# An antibody Fv against an ArsR family regulator

The target, an ArsR family transcriptional regulator from Bacteroidota: MKLINFDQQELEQKSEALKAMAHPVRLAILQYLIENKKLSVTEIHELLNMEQATTSHHLGILKNRGVLASQRDGKNTFYFIRNEQMKKLVETIISAKI

The starting antibody Fv: VH: QVQLVQSGAEVKKPGSSVKVSCKASGGSSSSAGISWVRQAPGQGLEWMGWISRILGIPNYAQKFQGRVIITADESSNTAYMELNSLKSEDTAVYYCAKLSIIRNEKKDDGVAFLLDIWGQGTMVTVSS VL: DIVLTQTPLSLPVSLGDQASISCRSSQSLEGLDGNTRLHWYLQKPGQSPKLLIYKVSNRFSGVPDRFSGSGSGTDFTLKISRVEAEDLGVYFCSQIGENLRTTFGAGTKLELK

The predicted pose of the binder on its target:
């Protein structure tokens, strides 16, 4: 029997993902990752024209809250949007006219 | 195809300023931003600085720090380079160039950054 | 900033000759990611520069295969196997460094004897 359906943990996870995206720098990072599939920390901080430490901080927020994933490849860590569902959400946010 | 169209030639007096525009048009392609390069008559290419596309953060060559201001206007898709306190040595053709992001389809080793599309150049003459 | 030294500054040729242009950097251009951001441009008289070769040896779209680039570390070379009239002009090497700061070599003028 299906009553009122409420999953507090799922709602909190979705909320944390939305909060992770709510920053101009992190939106800029997401736009570059939509355009370029995957990018290293080095490539991202150069594209933003920002310091690498600041960029790594923002990437950590996006990864730890389920927006991005990363993969080590020798000398670099590459970041990308976690999955296709998240990619569609990010594309919608980036293209939305406000 | 992306095109960069620059403002027309200018004649300036020493001590004045010049502001050159660079309007991007055409199709979309991945871009890091716009770079500015000048060339004095009979001389080589001299990088002045660049501005990042999404956040609009500039970075200047040390030689021009304090005299150059690079800006962009998202609504008109136009970048600007302003050079202050002009001297006769600033007589040059000023180019904008698209700083592009290129991925090799066959080798998945990251991206390349390069200047692939250049404006037509803007002659700035500084004389009394 | 990184200094790029080109030799020769002037290279007189006959059509059909091979041509070789050297670019030497003041420090290694091999990035931490293993990429070498050394590029070559041609500027024909009265025109904007055009990209020929990127990342040492990759020909840009539409560039004829008579152009080739090579090198590593601090020493780089552009070769033209058979010079044609359309190849005349000034060749620049360029590097894109940290924070996408750019420098150019002084140029090599390829001209008829």
């Amino acid at each position: 029997m299906k009553l009122i359906n409420f999953d507090q943990q799922e709602l909190e996870q979705k909320s944390e993902a939305l909060k992770a995206m709510a920053h101009p720098v992190r939106l800029a990072i997401l736009q570059y990752l939509i355009e370029n599939k995957k990018l290293s920390v080095t490539e991202i901080h150069e594209l933003l024209n920002m310091e690498q430490a600041t960029t790594s901080h923002h990437l950590g927020i996006l990864k730890n809250r389920g927006v991005l994933a990363s993969q080590r490849d020798g000398k670099n860590t590459f970041y990308f949007i976690r999955n296709e569902q998240m990619k569609k959400l990010v594309e919608t946010i980036i293209s939305a006219k406000i | 195809q992306v095109q960069l169209v620059q403002s027309g030639a200018e004649v300036k007096k020493p001590g004045s300023s010049v502001k050159v525009s660079c309007k991007a048009s055409g199709g979309s392609s991945s871009s890091a931003g716009i770079s500015w390069v000048r060339q004095a008559p009979g001389q080589g290419l001299e990088w002045m600085g660049w501005i990042s596309r999404i956040l609009g953060i500039p970075n200047y060559a040390q030689k021009f720090q304090g005299r150059v201001i690079i800006t962009a206007d998202e609504s008109s898709n136009t970048a600007y380079m302003e050079l202050n306190s002009l001297k006769s040595e600033d007589t040059a053709v000023y180019y904008c160039a698209k700083l592009s992001i290129i991925r090799n389809e066959k080798k998945d080793d990251g991206v390349a950054f390069l200047l692939d599309i250049w404006g037509q150049g803007t002659m700035v003459t500084v004389s009394s | 900033d990184i200094v790029l030294t080109q030799t020769p500054l002037s290279l007189p040729v006959s059509l059909g000759d091979q041509a070789s242009i050297s670019c030497r950097s003041s420090q290694s251009l091999e990035g931490l990611d293993g990429n070498t951001r050394l590029h070559w441009y041609l500027q024909k008289p009265g025109q904007s520069p055009k990209l020929l070769i990127y990342k040492v040896s990759n020909r840009f779209s539409g560039v004829p295969d008579r152009f080739s680039g090579s090198g590593s570390g601090t020493d780089f070379t552009l070769k033209i196997s058979r010079v044609e009239a359309e190849d005349l002009g000034v060749y620049f090497c360029s590097q894109i460094g940290e924070n996408l700061r750019t420098t150019f070599g002084a140029g090599t003028k390829l001209e008829l004897k």

Binder residues are marked HC (heavy chain) or LC (light chain) and numbered sequentially along each chain. Unmarked residues belong to the target.

The site spanned a helical face around A28, Q31, Y32 and E35, a loop holding K38 and L39, a helix from E43 to L48 followed by N49, and strands bearing D73, N76 and F78. CDR-H2 and CDR-H3 made most of the starting contacts, while the light chain reached E46. All structures and outcomes here were computed, so every statement about binding is a prediction, not a measurement.

## 1. HC A32S, HC D108G and LC L100N

In the starting design, HC A32 grazed Y32 and L47, HC D108 formed a salt bridge with K38, and LC L100 rested against E46. Predicted affinity fell with these swaps, and the starting design was kept.

The serine settled against L47, the glycine made no lasting contact, and the asparagine hydrogen-bonded to the E46 backbone. HC F113 also reached E46. Lost leucine packing or a looser CDR-H3 may have contributed, but the effects could not be separated.

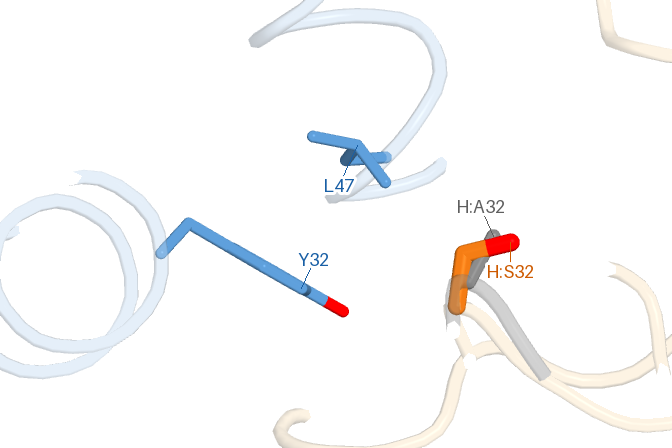
HC A32S near Y32 and L47, with the old side chain gray, the new one orange and target residues blue. Throughout, dashed lines are the polar contacts of just the one model drawn; the text follows the consensus of the predictions, so the two can differ.

## 2. HC R53D and HC V111R

HC R53 in CDR-H2 paired with E35. HC V111 in CDR-H3 lay against L39 and E43, hydrogen-bonding to E43 through its backbone. The swaps brought a steep fall in predicted affinity and were dropped.

The mutant could not be placed reliably on the target. Aspartate would probably repel E35, and arginine may have been too bulky for the valine's niche.

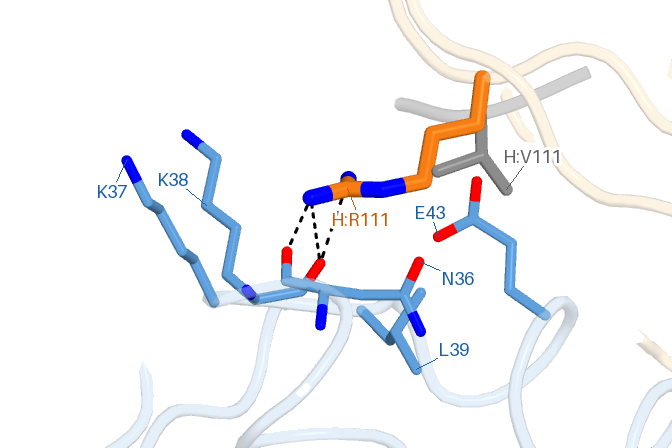
HC V111R among N36, K37, K38, L39 and E43.

## 3. HC R53G and HC R103G

This mutant replaced both the arginine paired with E35 and HC R103, which hydrogen-bonded to the K38 backbone. Predicted affinity fell sharply, leaving the starting design in place.

Again, no dependable binding arrangement emerged. Glycine could supply neither side-chain interaction, and it may also have loosened both loops.

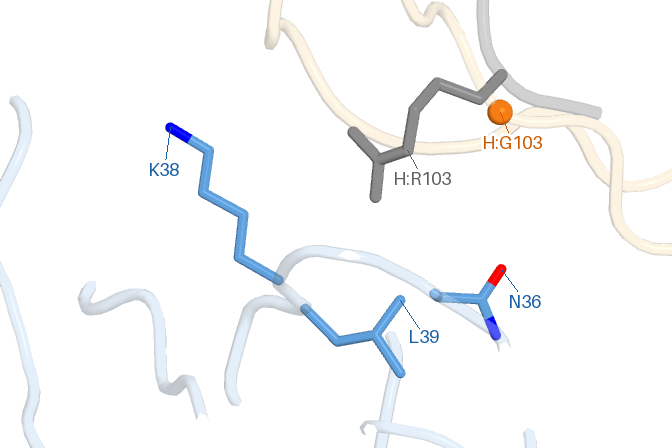
HC R103G beside N36, K38 and L39.

## 4. HC D109P and LC L32S

HC D109 in CDR-H3 had no persistent target contact, and LC L32 only brushed K75. Predicted affinity rose, making this mutant the best design so far.

The proline sat against F78, while the serine stayed marginal at K75. The salt bridge from HC D108 to K38 disappeared, so it was evidently dispensable here. Proline can suit an aromatic neighbor, but either swap could have produced the gain.

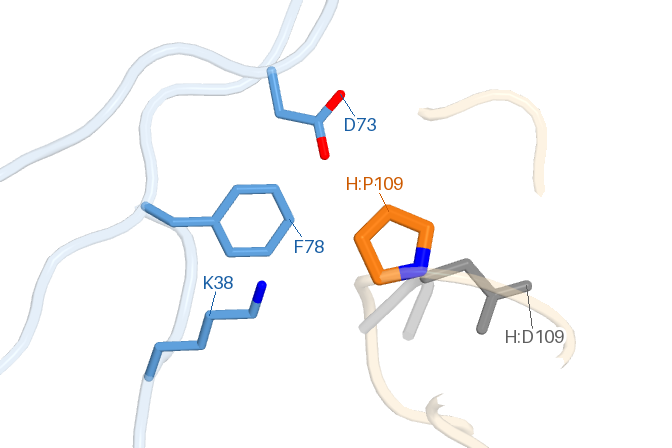
HC D109P with K38, D73 and F78.

## 5. HC S52W and LC G97Y

Two small residues became aromatics: HC S52, which skimmed L47, L48 and N49, and LC G97, at the edge of E46. The result was a large fall in predicted affinity, and neither swap was kept.

The modelling gave no trustworthy complex. One or both rings probably lacked room against this stretch of the target.

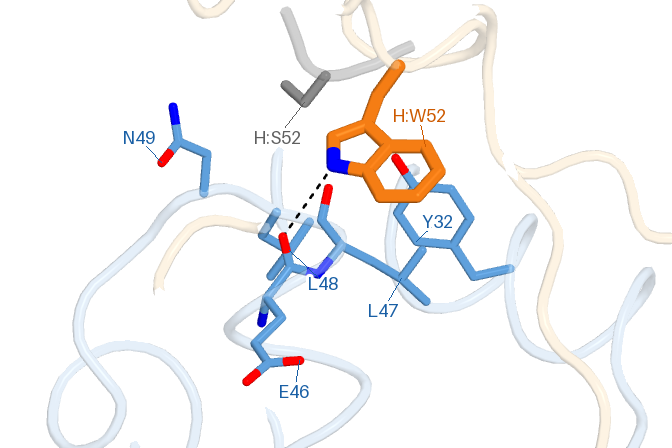
HC S52W near Y32 and the stretch from E46 to N49.

## 6. HC I57K, LC E98R and LC L100H

HC I57 lay against N49 and M50, with a backbone hydrogen bond to N49. LC E98 just reached E46, which LC L100 contacted more fully. Predicted affinity fell far below that of the best design so far, and the mutant was discarded.

The lysine still engaged N49 and M50, the arginine grazed H45, E46 and Q52, and the histidine met E46 and hydrogen-bonded to its backbone. However, LC R37 lost its salt bridge to E46, and HC N59 its hydrogen bond to N49. Extra positive charge near LC R37 may have disturbed this arrangement.

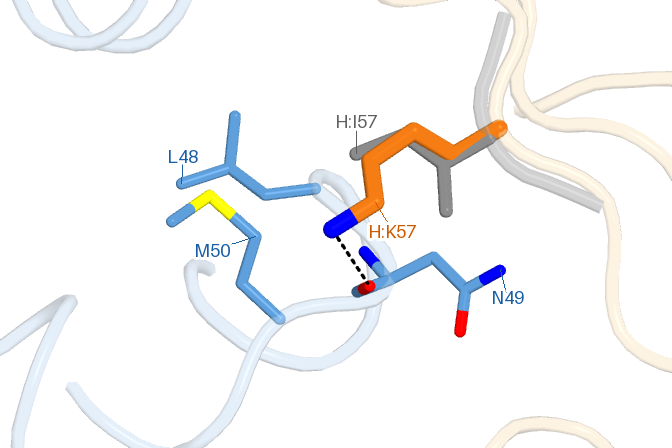
HC I57K alongside L48, N49 and M50.

## 7. HC R53P and HC P109S

These swaps replaced the arginine bridging to E35 and the proline resting on F78. Predicted affinity fell heavily, so both were rejected.

The new proline had no stable partner, and the serine hydrogen-bonded to D73. CDR-H2 contacts shifted: HC W50 moved from N49 to L47, HC S52 bonded to Y32, and HC I57 lost its N49 backbone bond and M50 packing. A third poor result without HC R53 suggested that it anchored the loop, though it was never changed alone.

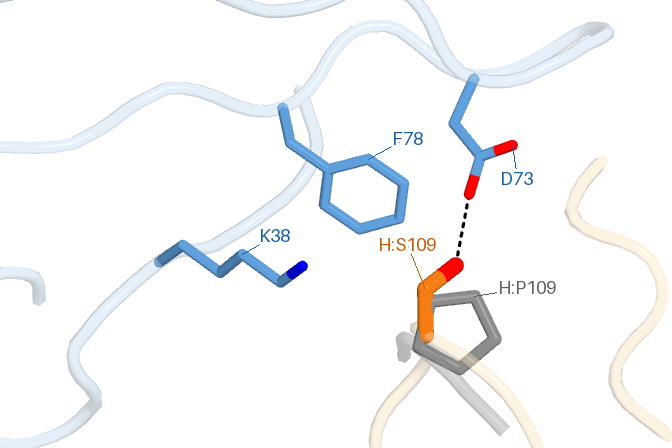
HC P109S with K38, D73 and F78.

## 8. HC I54L and HC G110H

HC I54 nestled against A28, Q31 and Y32, while HC G110 made only glancing contact with E43 and F78. With both swaps, predicted affinity rose, and this became the best design so far.

Leucine covered the same patch as isoleucine, and histidine lay against F78. That added ring contact was a plausible source of the gain, although it was not isolated.

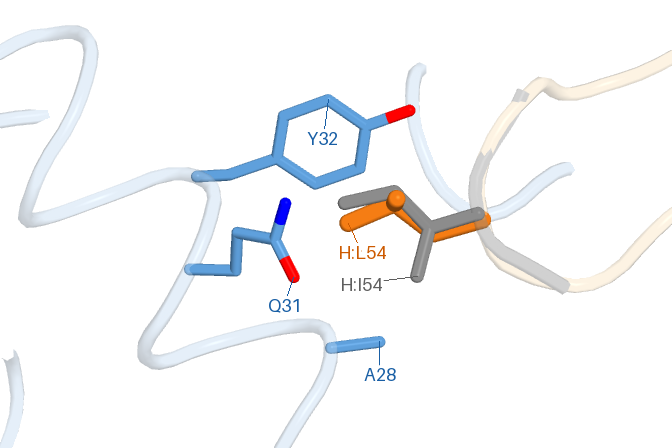
HC I54L against A28, Q31 and Y32.

## 9. HC L54A, HC V111G and LC L100A

Three hydrophobic residues were shortened: HC L54 on the A28 patch, HC V111 on L39 and E43, and LC L100 on E46. A large fall in predicted affinity followed, and none of the swaps carried forward.

HC A54 retained only Y32, HC G111 kept only the backbone bond to E43, and LC A100 lost touch with the target. Neighboring contacts also went, including HC L55 with A28 and HC P58 with N49. New ones, such as a salt bridge from HC R103 to E43, apparently could not replace the lost packing.

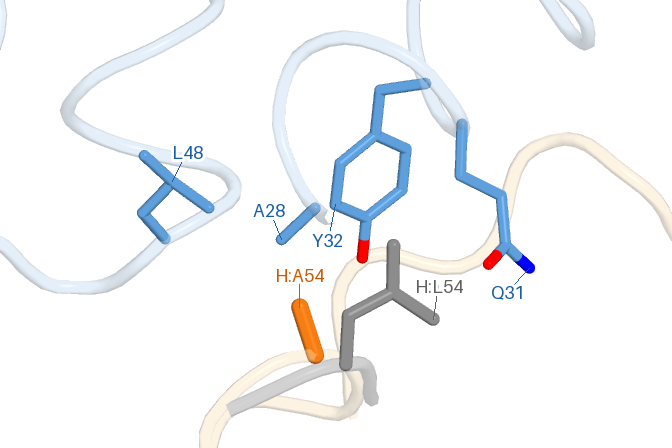
HC L54A with A28, Q31, Y32 and L48.

## 10. HC L54W, HC I57L and HC H110I

Beforehand, HC L54 covered A28, Q31 and Y32, HC I57 met N49 and M50, and HC H110 leaned on F78. Predicted affinity fell markedly, and the best design so far was unchanged.

Tryptophan and leucine preserved their predecessors' partners, and HC L55 gained V25. The isoleucine left F78 and only brushed E43, while LC D33 lost a backbone hydrogen bond to N76. A weaker hold on the strands may explain the fall, though tryptophan's bulk could also have mattered.

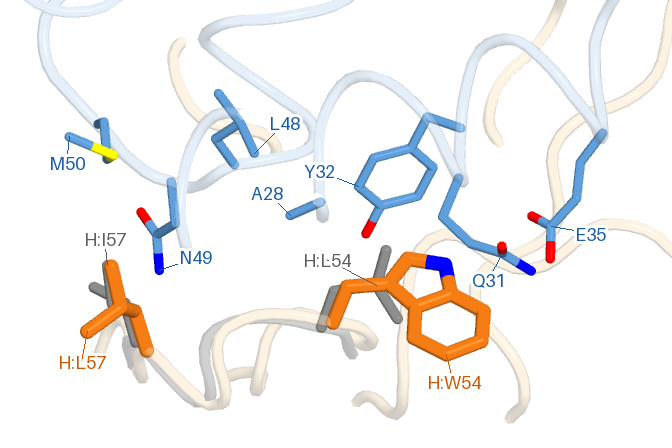
HC L54W and HC I57L near A28, Q31, Y32, L48, N49 and M50.

## 11. HC G56R

HC G56 in CDR-H2 had no sustained contact with the target. This single swap raised predicted affinity and joined the best design so far.

The arginine found no regular partner either, so contacts did not explain the gain. A change in loop shape or longer-range attraction to the acidic site was possible.

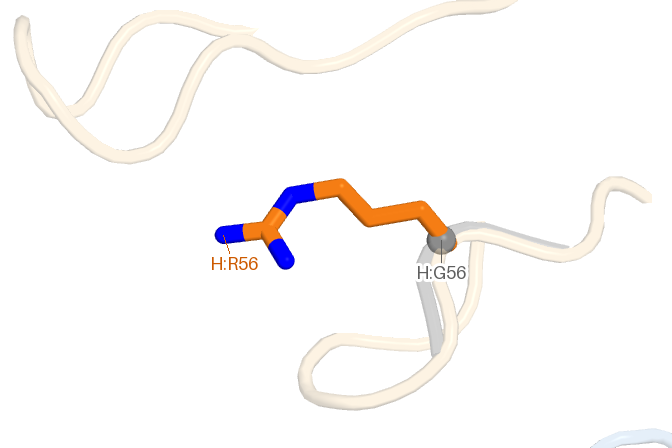
HC G56R, with no target residue close enough to be drawn.

## 12. HC L54I and HC N59F

HC L54 occupied the A28, Q31 and Y32 patch, and HC N59 at this stage only skirted N49. Predicted affinity fell, and the swaps were set aside.

Both new residues had the same partners as before, but HC L55 lost contact with M50 and LC N99 lost its backbone bond to E46. Phenylalanine, bulky and unable to hydrogen-bond through its side chain, may have fitted poorly beside N49.

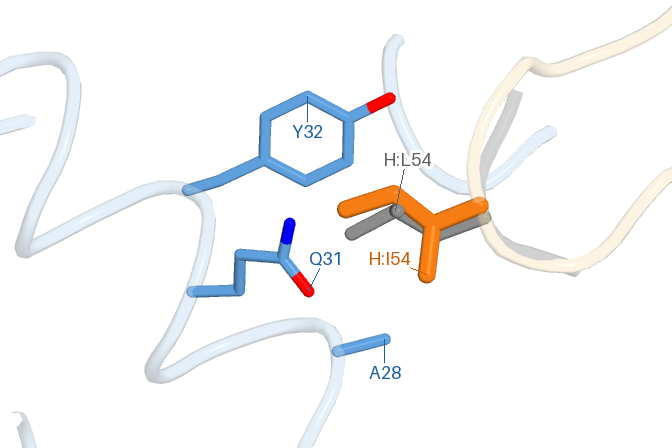
HC L54I against A28, Q31 and Y32.

## 13. HC S30N, HC S52T and HC I57S

HC S30 in CDR-H1 hydrogen-bonded to E35 and N36. HC S52 lightly touched L47 through N49, and HC I57 lay against N49 with a backbone bond to it. Predicted affinity rose, and all three swaps entered the best design so far.

The asparagine made no consistent contact, HC W50 left N49, and HC L55 left M50. Meanwhile, the threonine and the new serine both sat against N49, the serine also hydrogen-bonding to it. Small hydroxyl side chains may have suited that amide, although no swap could be credited individually.

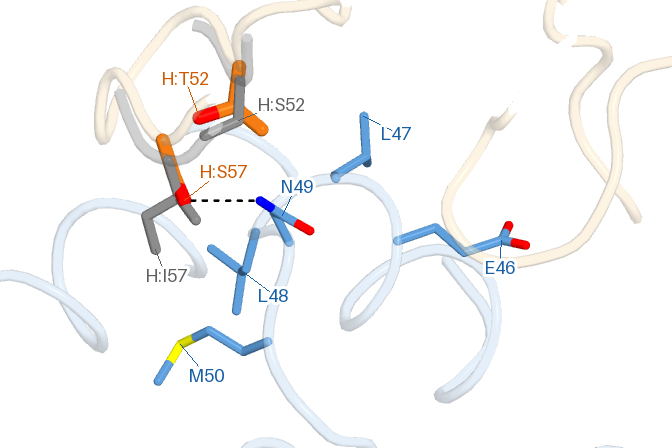
HC I57S and HC S52T along the stretch from E46 to M50.

## 14. HC P109D

This swap restored aspartate where HC P109 rested on F78. Predicted affinity held about level, and proline was retained.

Aspartate contacted F78 and formed a salt bridge with K38, but it also sat near the like-charged D73. Attraction and repulsion may have cancelled. Proline was therefore not essential in this background.

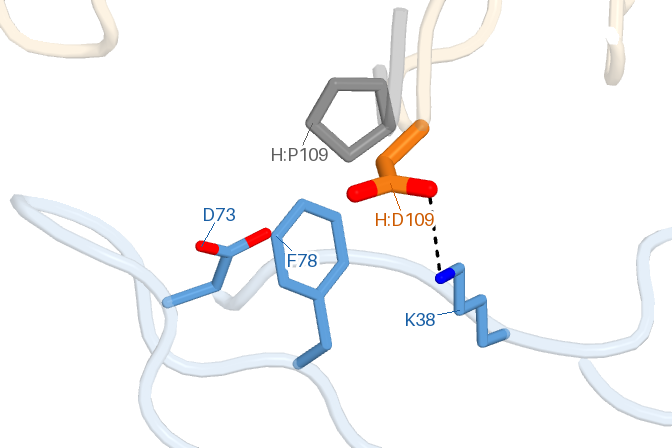
HC P109D among K38, D73 and F78.

## 15. HC L54I and LC D33L

HC L54 lay on A28, Q31 and Y32, while LC D33 made a backbone hydrogen bond with N76. Predicted affinity was essentially unchanged, and neither swap was adopted.

Isoleucine kept the same patch, and the new leucine rested against D73 instead of bonding to N76. Unless the effects offset each other, isoleucine and leucine were similarly suitable at HC 54, pointing to HC N59F as the likelier liability in mutant 12.

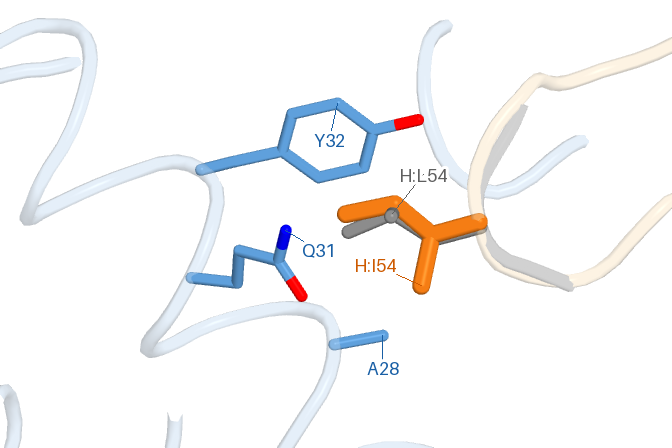
HC L54I beside A28, Q31 and Y32.

## The final design and what the target favored

Mutant 13 was the best overall, with a confidently modelled interface and predicted affinity far above the start. It carried HC S30N, HC S52T, HC I54L, HC G56R, HC I57S, HC D109P, HC G110H and LC L32S.

Its sequence: VH: QVQLVQSGAEVKKPGSSVKVSCKASGGSSNSAGISWVRQAPGQGLEWMGWITRLLRSPNYAQKFQGRVIITADESSNTAYMELNSLKSEDTAVYYCAKLSIIRNEKKDPHVAFLLDIWGQGTMVTVSS VL: DIVLTQTPLSLPVSLGDQASISCRSSQSLEGSDGNTRLHWYLQKPGQSPKLLIYKVSNRFSGVPDRFSGSGSGTDFTLKISRVEAEDLGVYFCSQIGENLRTTFGAGTKLELK

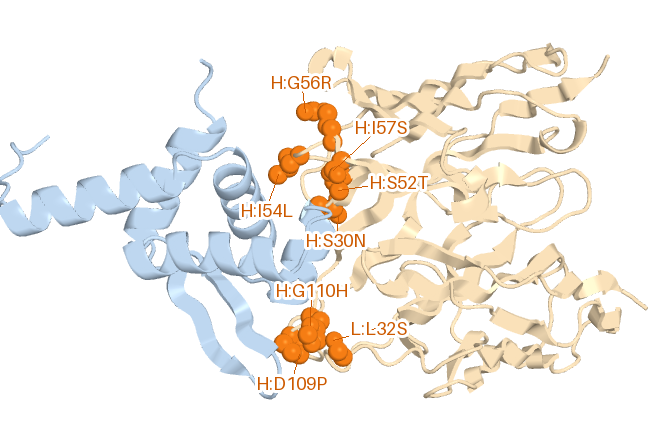
The final complex, with the target pale blue, the binder pale orange and side chains that differ from the start shown as orange spheres.

In CDR-H2, the predictions favored arginine at HC 53 for E35 and a medium aliphatic residue at HC 54 for A28, Q31 and Y32, with HC L55 covering A28 and L48. Around N49 they favored small polar side chains, HC T52 and HC S57, supported by hydrogen bonds from HC N59 and the HC P58 backbone. Arginine at HC 56 helped without a clear contact.

In CDR-H3, the favored interface kept HC I101, HC V111 and HC F113 against L39, E43 and L47, and HC R103 bonded to the N36 and K38 backbone. HC H110 met N76 and F78 while hydrogen-bonding to E43, and HC 109 accepted proline or aspartate. The light chain held E46 through the charge of LC R37, the backbone of LC N99 and the packing of LC L100.

The predictions argued against removing HC R53, stripping back the hydrophobic contacts, putting large aromatics at HC 52, HC 54, HC 59 or LC 97, and adding basic residues at HC 57, HC 111 or in CDR-L3. These warnings all came from combined swaps, so each remains tentative for any single position.